# Reading a minibinder's interface with glycerol-3-phosphate dehydrogenase

The starting design is an 86-residue minibinder that lays helices 1 and 3 against glycerol-3-phosphate dehydrogenase from Candidatus Hakubella thermalkaliphila. All structures and outcomes here come from computation, not from measurement.

Target sequence, possibly a single domain: MVFRKLGKVPSPDLNSATPLWGSRAEVGWFKDYLATTLRKRPSALDEEVVRHLVHNYGTEDERVMRYAEGNSAWLTRVTKGSPVIWAEIVHAIRDEMAQKLSDVILRRTELGEGGSPGDECLAACAQMIAKEKGWDRLKTEKEIDEVKAIYKPAQ

Starting binder: SEARAAFEAFFRFKKFIYIFSQRNDEPESGEVLMKILPDFYERLMKGADLSEEDAEILRHQLKKLQRRMAREYAYLKREEERRRRR

Predicted complex (target, then binder):
């Protein structure tokens, strides 16, 4: 029931003879969606990654995972310490207009939460973006340097 | 469901915010975003009768988005000030 049929928010008092819908609604739609998504998860994705995708993308998690159709390597983690997968980088570029490495690291994914994800991770992400956007070596290096500068203390 | 629609609306709005920020990289645009994000959230909450749990999840997602955008525009402001001193 999308709205109350009496012109207000959904009416919990209409179900006094059966389990109250309000009582079941307190479990919440989100937890039910997550449970369903976990039951259907591809074998390539562990539970931590699936929870991460649902929390960060909601129902757009399906769209993120769809980018890995035809390239199962994109279901793997970008770096060992993070549940972020390569399909998220692709999604950020193709769906969310990420143009720079800093867009991916700082704003579209959790890779940059809590500080720099490290030089190895930055280089790997930069190479993925370079393949998608046609960056040459100098542009790729410039983008890496820009992210490193963001994480440097101002003084 | 009504809750599903609310979550879908939020994540579509999040994508819109990312696209907007890509096209509007001036520090003043950050101030605009900091005003419209809470307004969108309030409208979303009033338009859907969400469980307290679902509402809390969306509120956490809004706060995360706000922090990411605030960080981006704070950086842009510092870069503008640095350029003026040179």

Along binder helix 1, A3, R4 and F7 meet target W29, F11 lies over target N56 to G58, and Y18 and Q22 reach target R108. From helix 3, D54 hydrogen-bonds to the backbone of target W29 and F30, while K64 and R68 pair with target E110 and E113.

Mutations always refer to the binder. Each design is built on and compared with the baseline, the best design so far.

## 1. K15H

Binder K15, in helix 1, forms salt bridges with target E60 and D95, close to the target's positive R63. Is the K15H variant predicted to be the better binder?

No, it is predicted worse and is dropped. Histidine touches target D95 and hydrogen-bonds to E96, but the salt bridges disappear. A shorter, mostly neutral side chain probably serves this acidic patch less well.

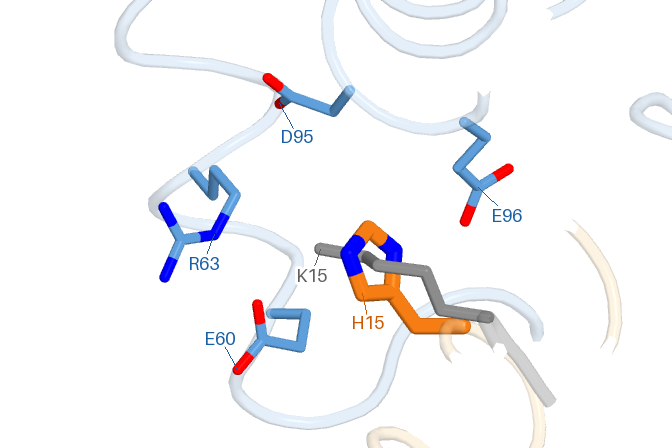
K15H near target E60, R63, D95 and E96, with the old side chain gray, the new one orange and target residues blue. Only one of the repeated predictions is pictured each time, with dashes for its possible hydrogen bonds; the description keeps to bonds found in a majority of the models.

## 2. E2M, I19R and I57F

Binder E2 has no lasting contact, I19 rests on target M97, and I57, in helix 3, on target F30. True or false: with these mutations, the binder is no longer predicted to bind as well as the baseline.

True, it is predicted to bind less well. F57 adds target H55 to its contacts, but R19 only grazes target M97, and binder Y18 loses its backbone hydrogen bond to target R108. Arginine may suit the nonpolar methionine poorly, though no mutation is tested alone.

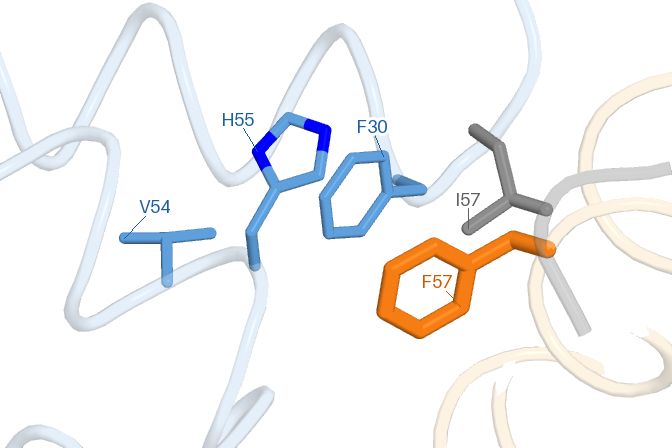
I57F beside target F30, V54 and H55.

## 3. E2D, K14G and M69W

Binder K14 hydrogen-bonds to the backbone of target N56, while E2 and M69 have no regular target partner. Do these mutations leave predicted binding unchanged?

No, it goes down. None of the new residues holds a contact, and binder Q22 loses its hydrogen bond to target D103. Glycine removes the lysine's bond and may loosen helix 1, but the other mutations could contribute.

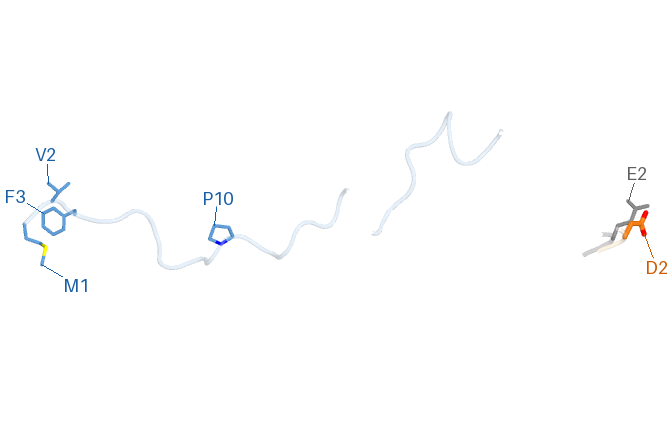
E2D with target M1, V2, F3 and P10.

## 4. R4I

Binder R4, early in helix 1, lies against target W29. Is R4I predicted to make the better binder?

No, it is predicted worse, so the starting design remains the baseline. Isoleucine still meets the tryptophan, and the binder shifts position. The contacts do not explain the loss.

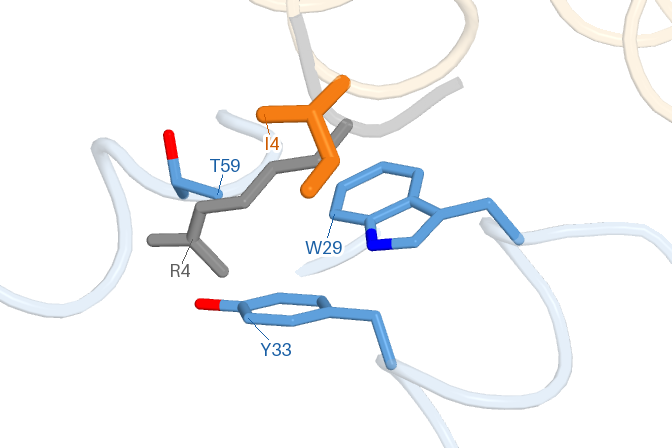
R4I beside target W29, Y33 and T59.

## 5. R12K, K15R and Q66M

Binder K15 pairs with target E60 and D95, whereas R12 and Q66 make no consistent contact. True or false: with these mutations, predicted binding falls short of the baseline.

False; it is predicted to bind better, and this design becomes the baseline. R15 keeps the salt bridge to target E60 and lies against target R63, D95 and E96. K12 brushes target E60, and M66 stays unengaged. Arginine plausibly offers a broader surface while preserving the charge, although the gain belongs to the three mutations together.

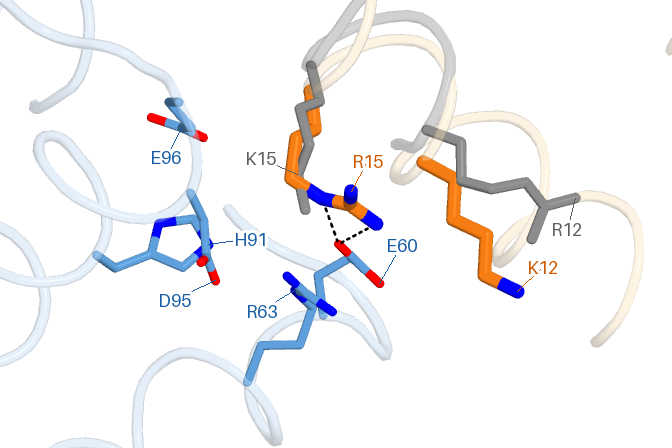
K15R and R12K with target E60, R63, H91, D95 and E96.

## 6. F11M, E53Q and D54I

Binder F11 covers target N56, Y57 and G58. In helix 3, E53 pairs with target K31, and D54 bonds to the backbone of target W29 and F30. Is predicted binding unchanged by these replacements?

No, it drops sharply. The binder shifts, M11 retains only target Y57, Q53 loses the salt bridge, and I54 touches target F30 without the hydrogen bonds. Losing both a flat ring and polar anchors is a likely cause, but their shares cannot be separated.

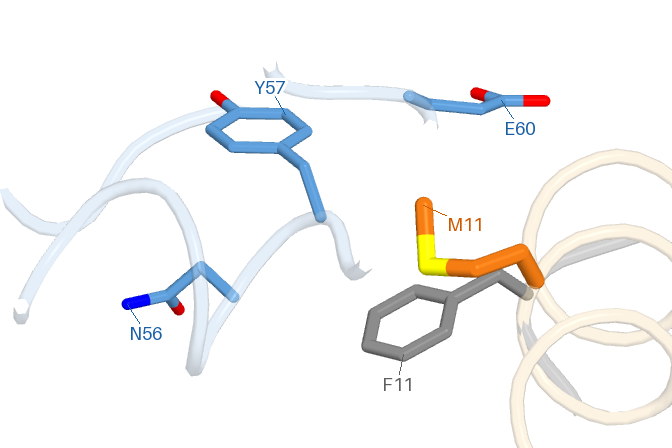
F11M with target N56, Y57 and E60, the old binder overlaid on the new pose.

## 7. F11W, Y18L and I19E

Binder F11 sits on target N56 to G58. Further along helix 1, Y18 contacts target E96, R107 and R108, and I19 contacts target E96 and M97. Is this variant predicted to be the better binder?

No, it is predicted far worse. In a shifted pose, W11 also reaches target H55, L18 keeps only target R107, and E19 merely skims target R108. The larger ring may displace the helix, and glutamate may be unwelcome near target E96.

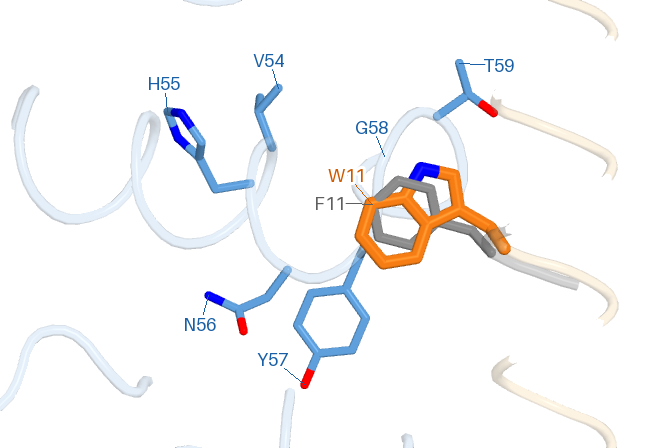
F11W with target V54 through T59, the old binder overlaid on the new pose.

## 8. A3R, F11L and E53P

Binder A3 touches target W29, F11 covers target N56 to G58, and E53 pairs with target K31. True or false: this variant is expected to bind less well than the baseline.

True, and the predicted loss is large. The binder cannot be placed reliably, so its contacts are unknown. Crowding at position 3, loss of the ring at 11 and a proline in helix 3 are all possible causes.

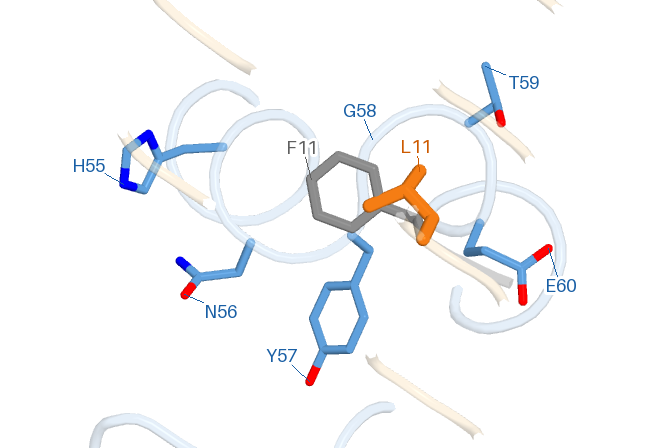
F11L overlaid on the earlier pose, with target H55 through E60.

## 9. S21K

Binder S21, in helix 1, lightly brushes target R108. Does S21K leave predicted binding unchanged?

No, it goes down, and design 5 remains the baseline. Lysine finds no stable partner. Repulsion from the target arginine is plausible, though the contacts do not establish it.

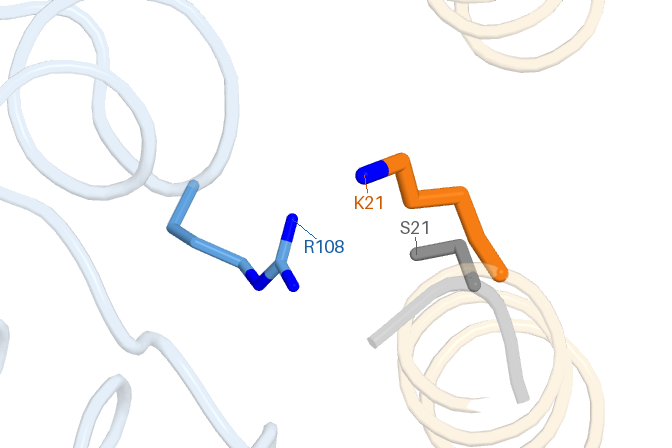
S21K near target R108.

## 10. E72K

Binder E72, in helix 3, forms a salt bridge with target R107. Is the E72K variant predicted to be the better binder?

Yes, it is predicted better and becomes the baseline. K72 still lies against target R107, without the salt bridge. The binder shifts, and its Q22 gains contact with target Q99 and a hydrogen bond to target R108. Local charge would suggest a loss, so the benefit may come from this reseating.

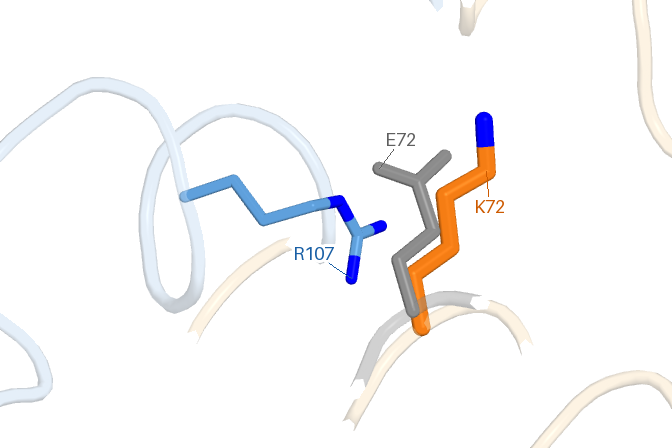
E72K beside target R107.

## 11. A3G, E8Q and F11Y

In helix 1, A3 meets target W29, E8 meets target T59, and F11 contacts target N56 to G58 and E60. True or false: with these mutations, the binder no longer matches the baseline's predicted binding.

False; it is predicted to bind about as well, and the baseline stays. The pose moves and contacts at binder positions 3 and 8 fade. Y11 still covers target N56 to G58 and hydrogen-bonds to the backbone of target H55. Its similar ring probably preserves phenylalanine's role.

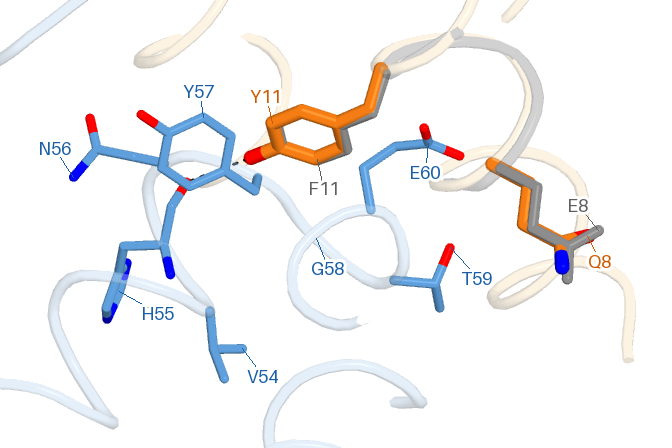
F11Y and E8Q with target V54 through E60.

## 12. Y41H

Binder Y41 sits in helix 2, with no sustained target contact. Does Y41H leave predicted binding unchanged?

No, it falls steeply, and no dependable pose emerges. Interface contacts cannot explain this. The tyrosine may support the fold that positions helices 1 and 3.

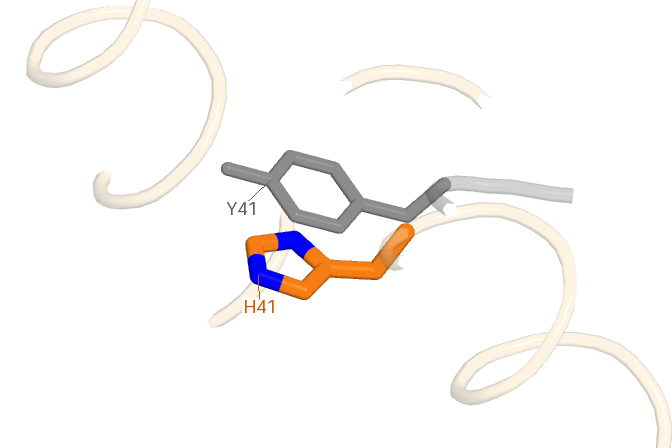
Y41H overlaid on the earlier pose, with no target residue near enough to draw.

## 13. L62F

Binder L62 lies in helix 3 without engaging the target. Is L62F predicted to improve the binder?

No, it is predicted comparable and is not kept. The pose shifts, but phenylalanine also makes no lasting contact. The position apparently tolerates a larger nonpolar residue.

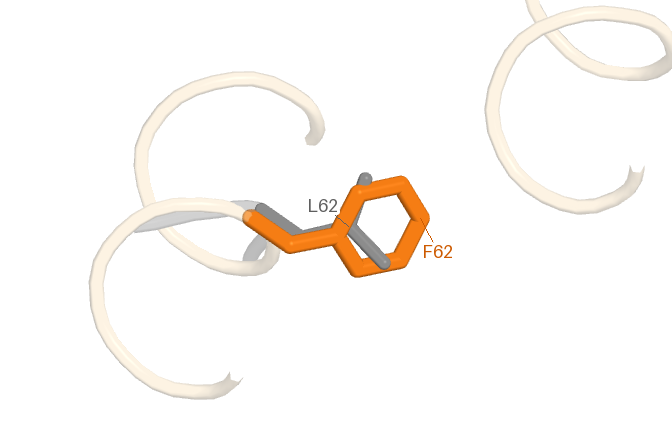
L62F with the old binder overlaid on the new pose and no target residue near enough to draw.

## 14. R15M, Y18F and S51N

Binder R15 pairs with target E60, Y18 hydrogen-bonds to the backbone of target R107, and loop residue S51 grazes target G28. True or false: these mutations weaken predicted binding.

False; it is about the same, and the baseline stays. M15 rests on target E96 without a salt bridge. F18 loses the hydrogen bond but still contacts target E96, R107 and R108, while N51 skims target E26 to G28. Packing by a long side chain may therefore matter as much as charge at 15, unless the other mutations compensate.

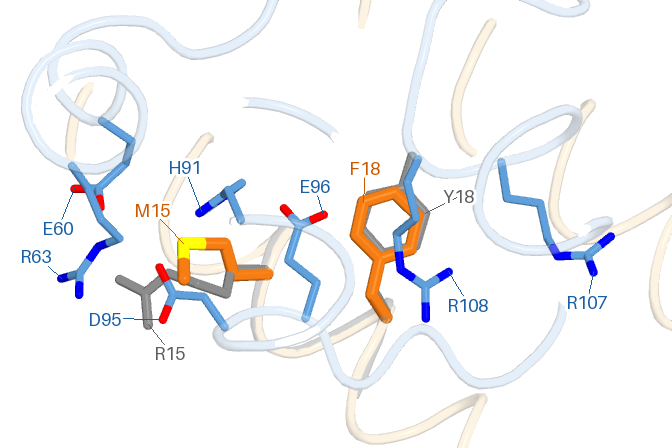
R15M and Y18F with target E60, R63, H91, D95, E96, R107 and R108.

## 15. R68Y

Binder R68, in helix 3, hydrogen-bonds to the backbone of target R107 and T109 and forms salt bridges with target E110 and E113. Does R68Y leave modelled binding unchanged?

No, it goes far down. Tyrosine only rests on target R107, the binder shifts, and helix 1 loses contacts too. A neutral ring seems unable to replace a charged group that engages acids and backbone together.

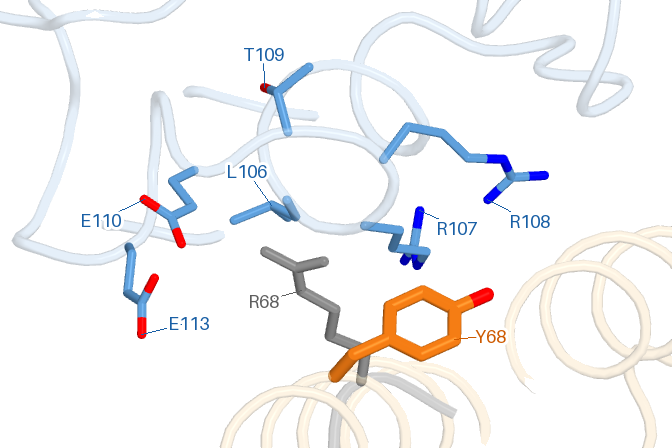
R68Y with target L106 through E110 and E113.

## 16. Y18L

Binder Y18 lies against target E96, R107 and R108, bonding to the backbone of R107. Is Y18L alone predicted to give the better binder?

No, it is predicted comparable and is not kept. Leucine still contacts target E96 and R108, so nonpolar bulk appears sufficient. This suggests that design 7's loss arises from F11W, I19E or the combination of mutations.

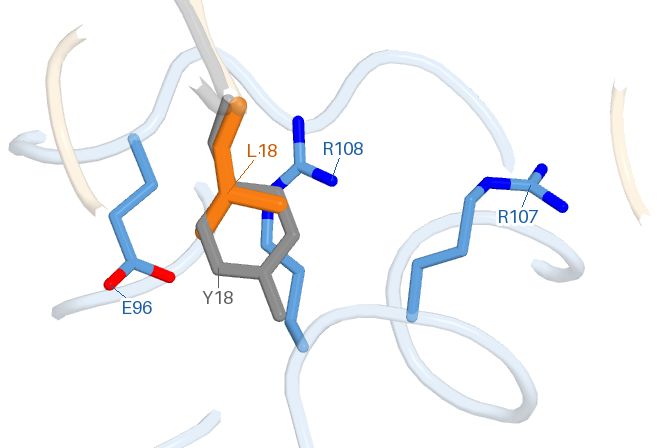
Y18L beside target E96, R107 and R108.

## 17. R4L

Binder R4 rests on target W29. True or false: with R4L, the binder is no longer expected to bind as well as the baseline.

False; it is predicted to bind about as well, and the baseline stays. Leucine keeps the tryptophan contact in a shifted pose, so charge seems dispensable. Leucine suits helices better than isoleucine, which may explain the contrast with R4I, although the baselines differ.

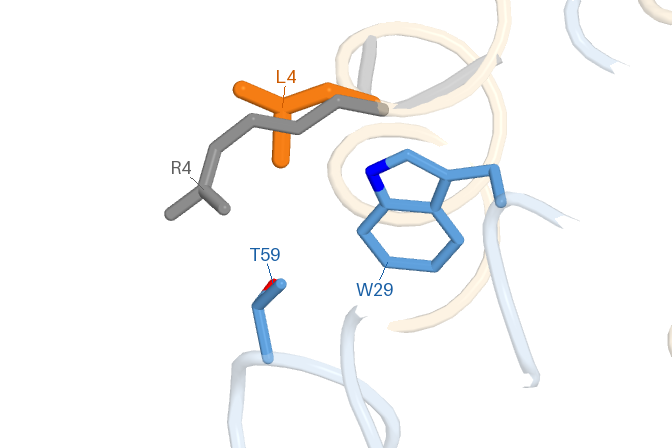
R4L with target W29 and T59, the old binder overlaid on the new pose.

## What this target wants from a binder

The best design is design 10, carrying R12K, K15R, Q66M and E72K. It is predicted to bind far better than the start, with a confidently modelled interface.

Final binder: SEARAAFEAFFKFKRFIYIFSQRNDEPESGEVLMKILPDFYERLMKGADLSEEDAEILRHQLKKLMRRMARKYAYLKREEERRRRR

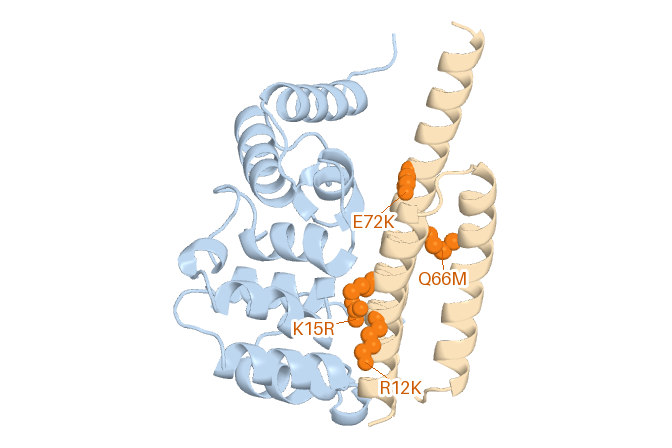
The final complex, with the target pale blue, the binder pale orange and mutated side chains as orange spheres.

On binder helix 1, the predictions favor phenylalanine or tyrosine at 11 over target N56 to G58, and a long side chain such as arginine at 15 near target E60, D95 and E96. They also favor a ring or leucine at 18 and isoleucine at 19 against target M97. The evidence for 11 and 19 comes only from combined mutations. Binder F7 and Q22 maintain contacts but are never varied.

On helix 3, the clearest preference is arginine at 68, facing target E110 and E113. Lysine is favored over glutamate at 72, and the acids at 53 and 54 appear worth keeping for target K31 and the nearby backbone.

The predictions disfavor isoleucine at binder position 4, histidine at 15, lysine at 21 and tyrosine at 68. They also favor keeping tyrosine over histidine at 41, even though it lies away from the interface.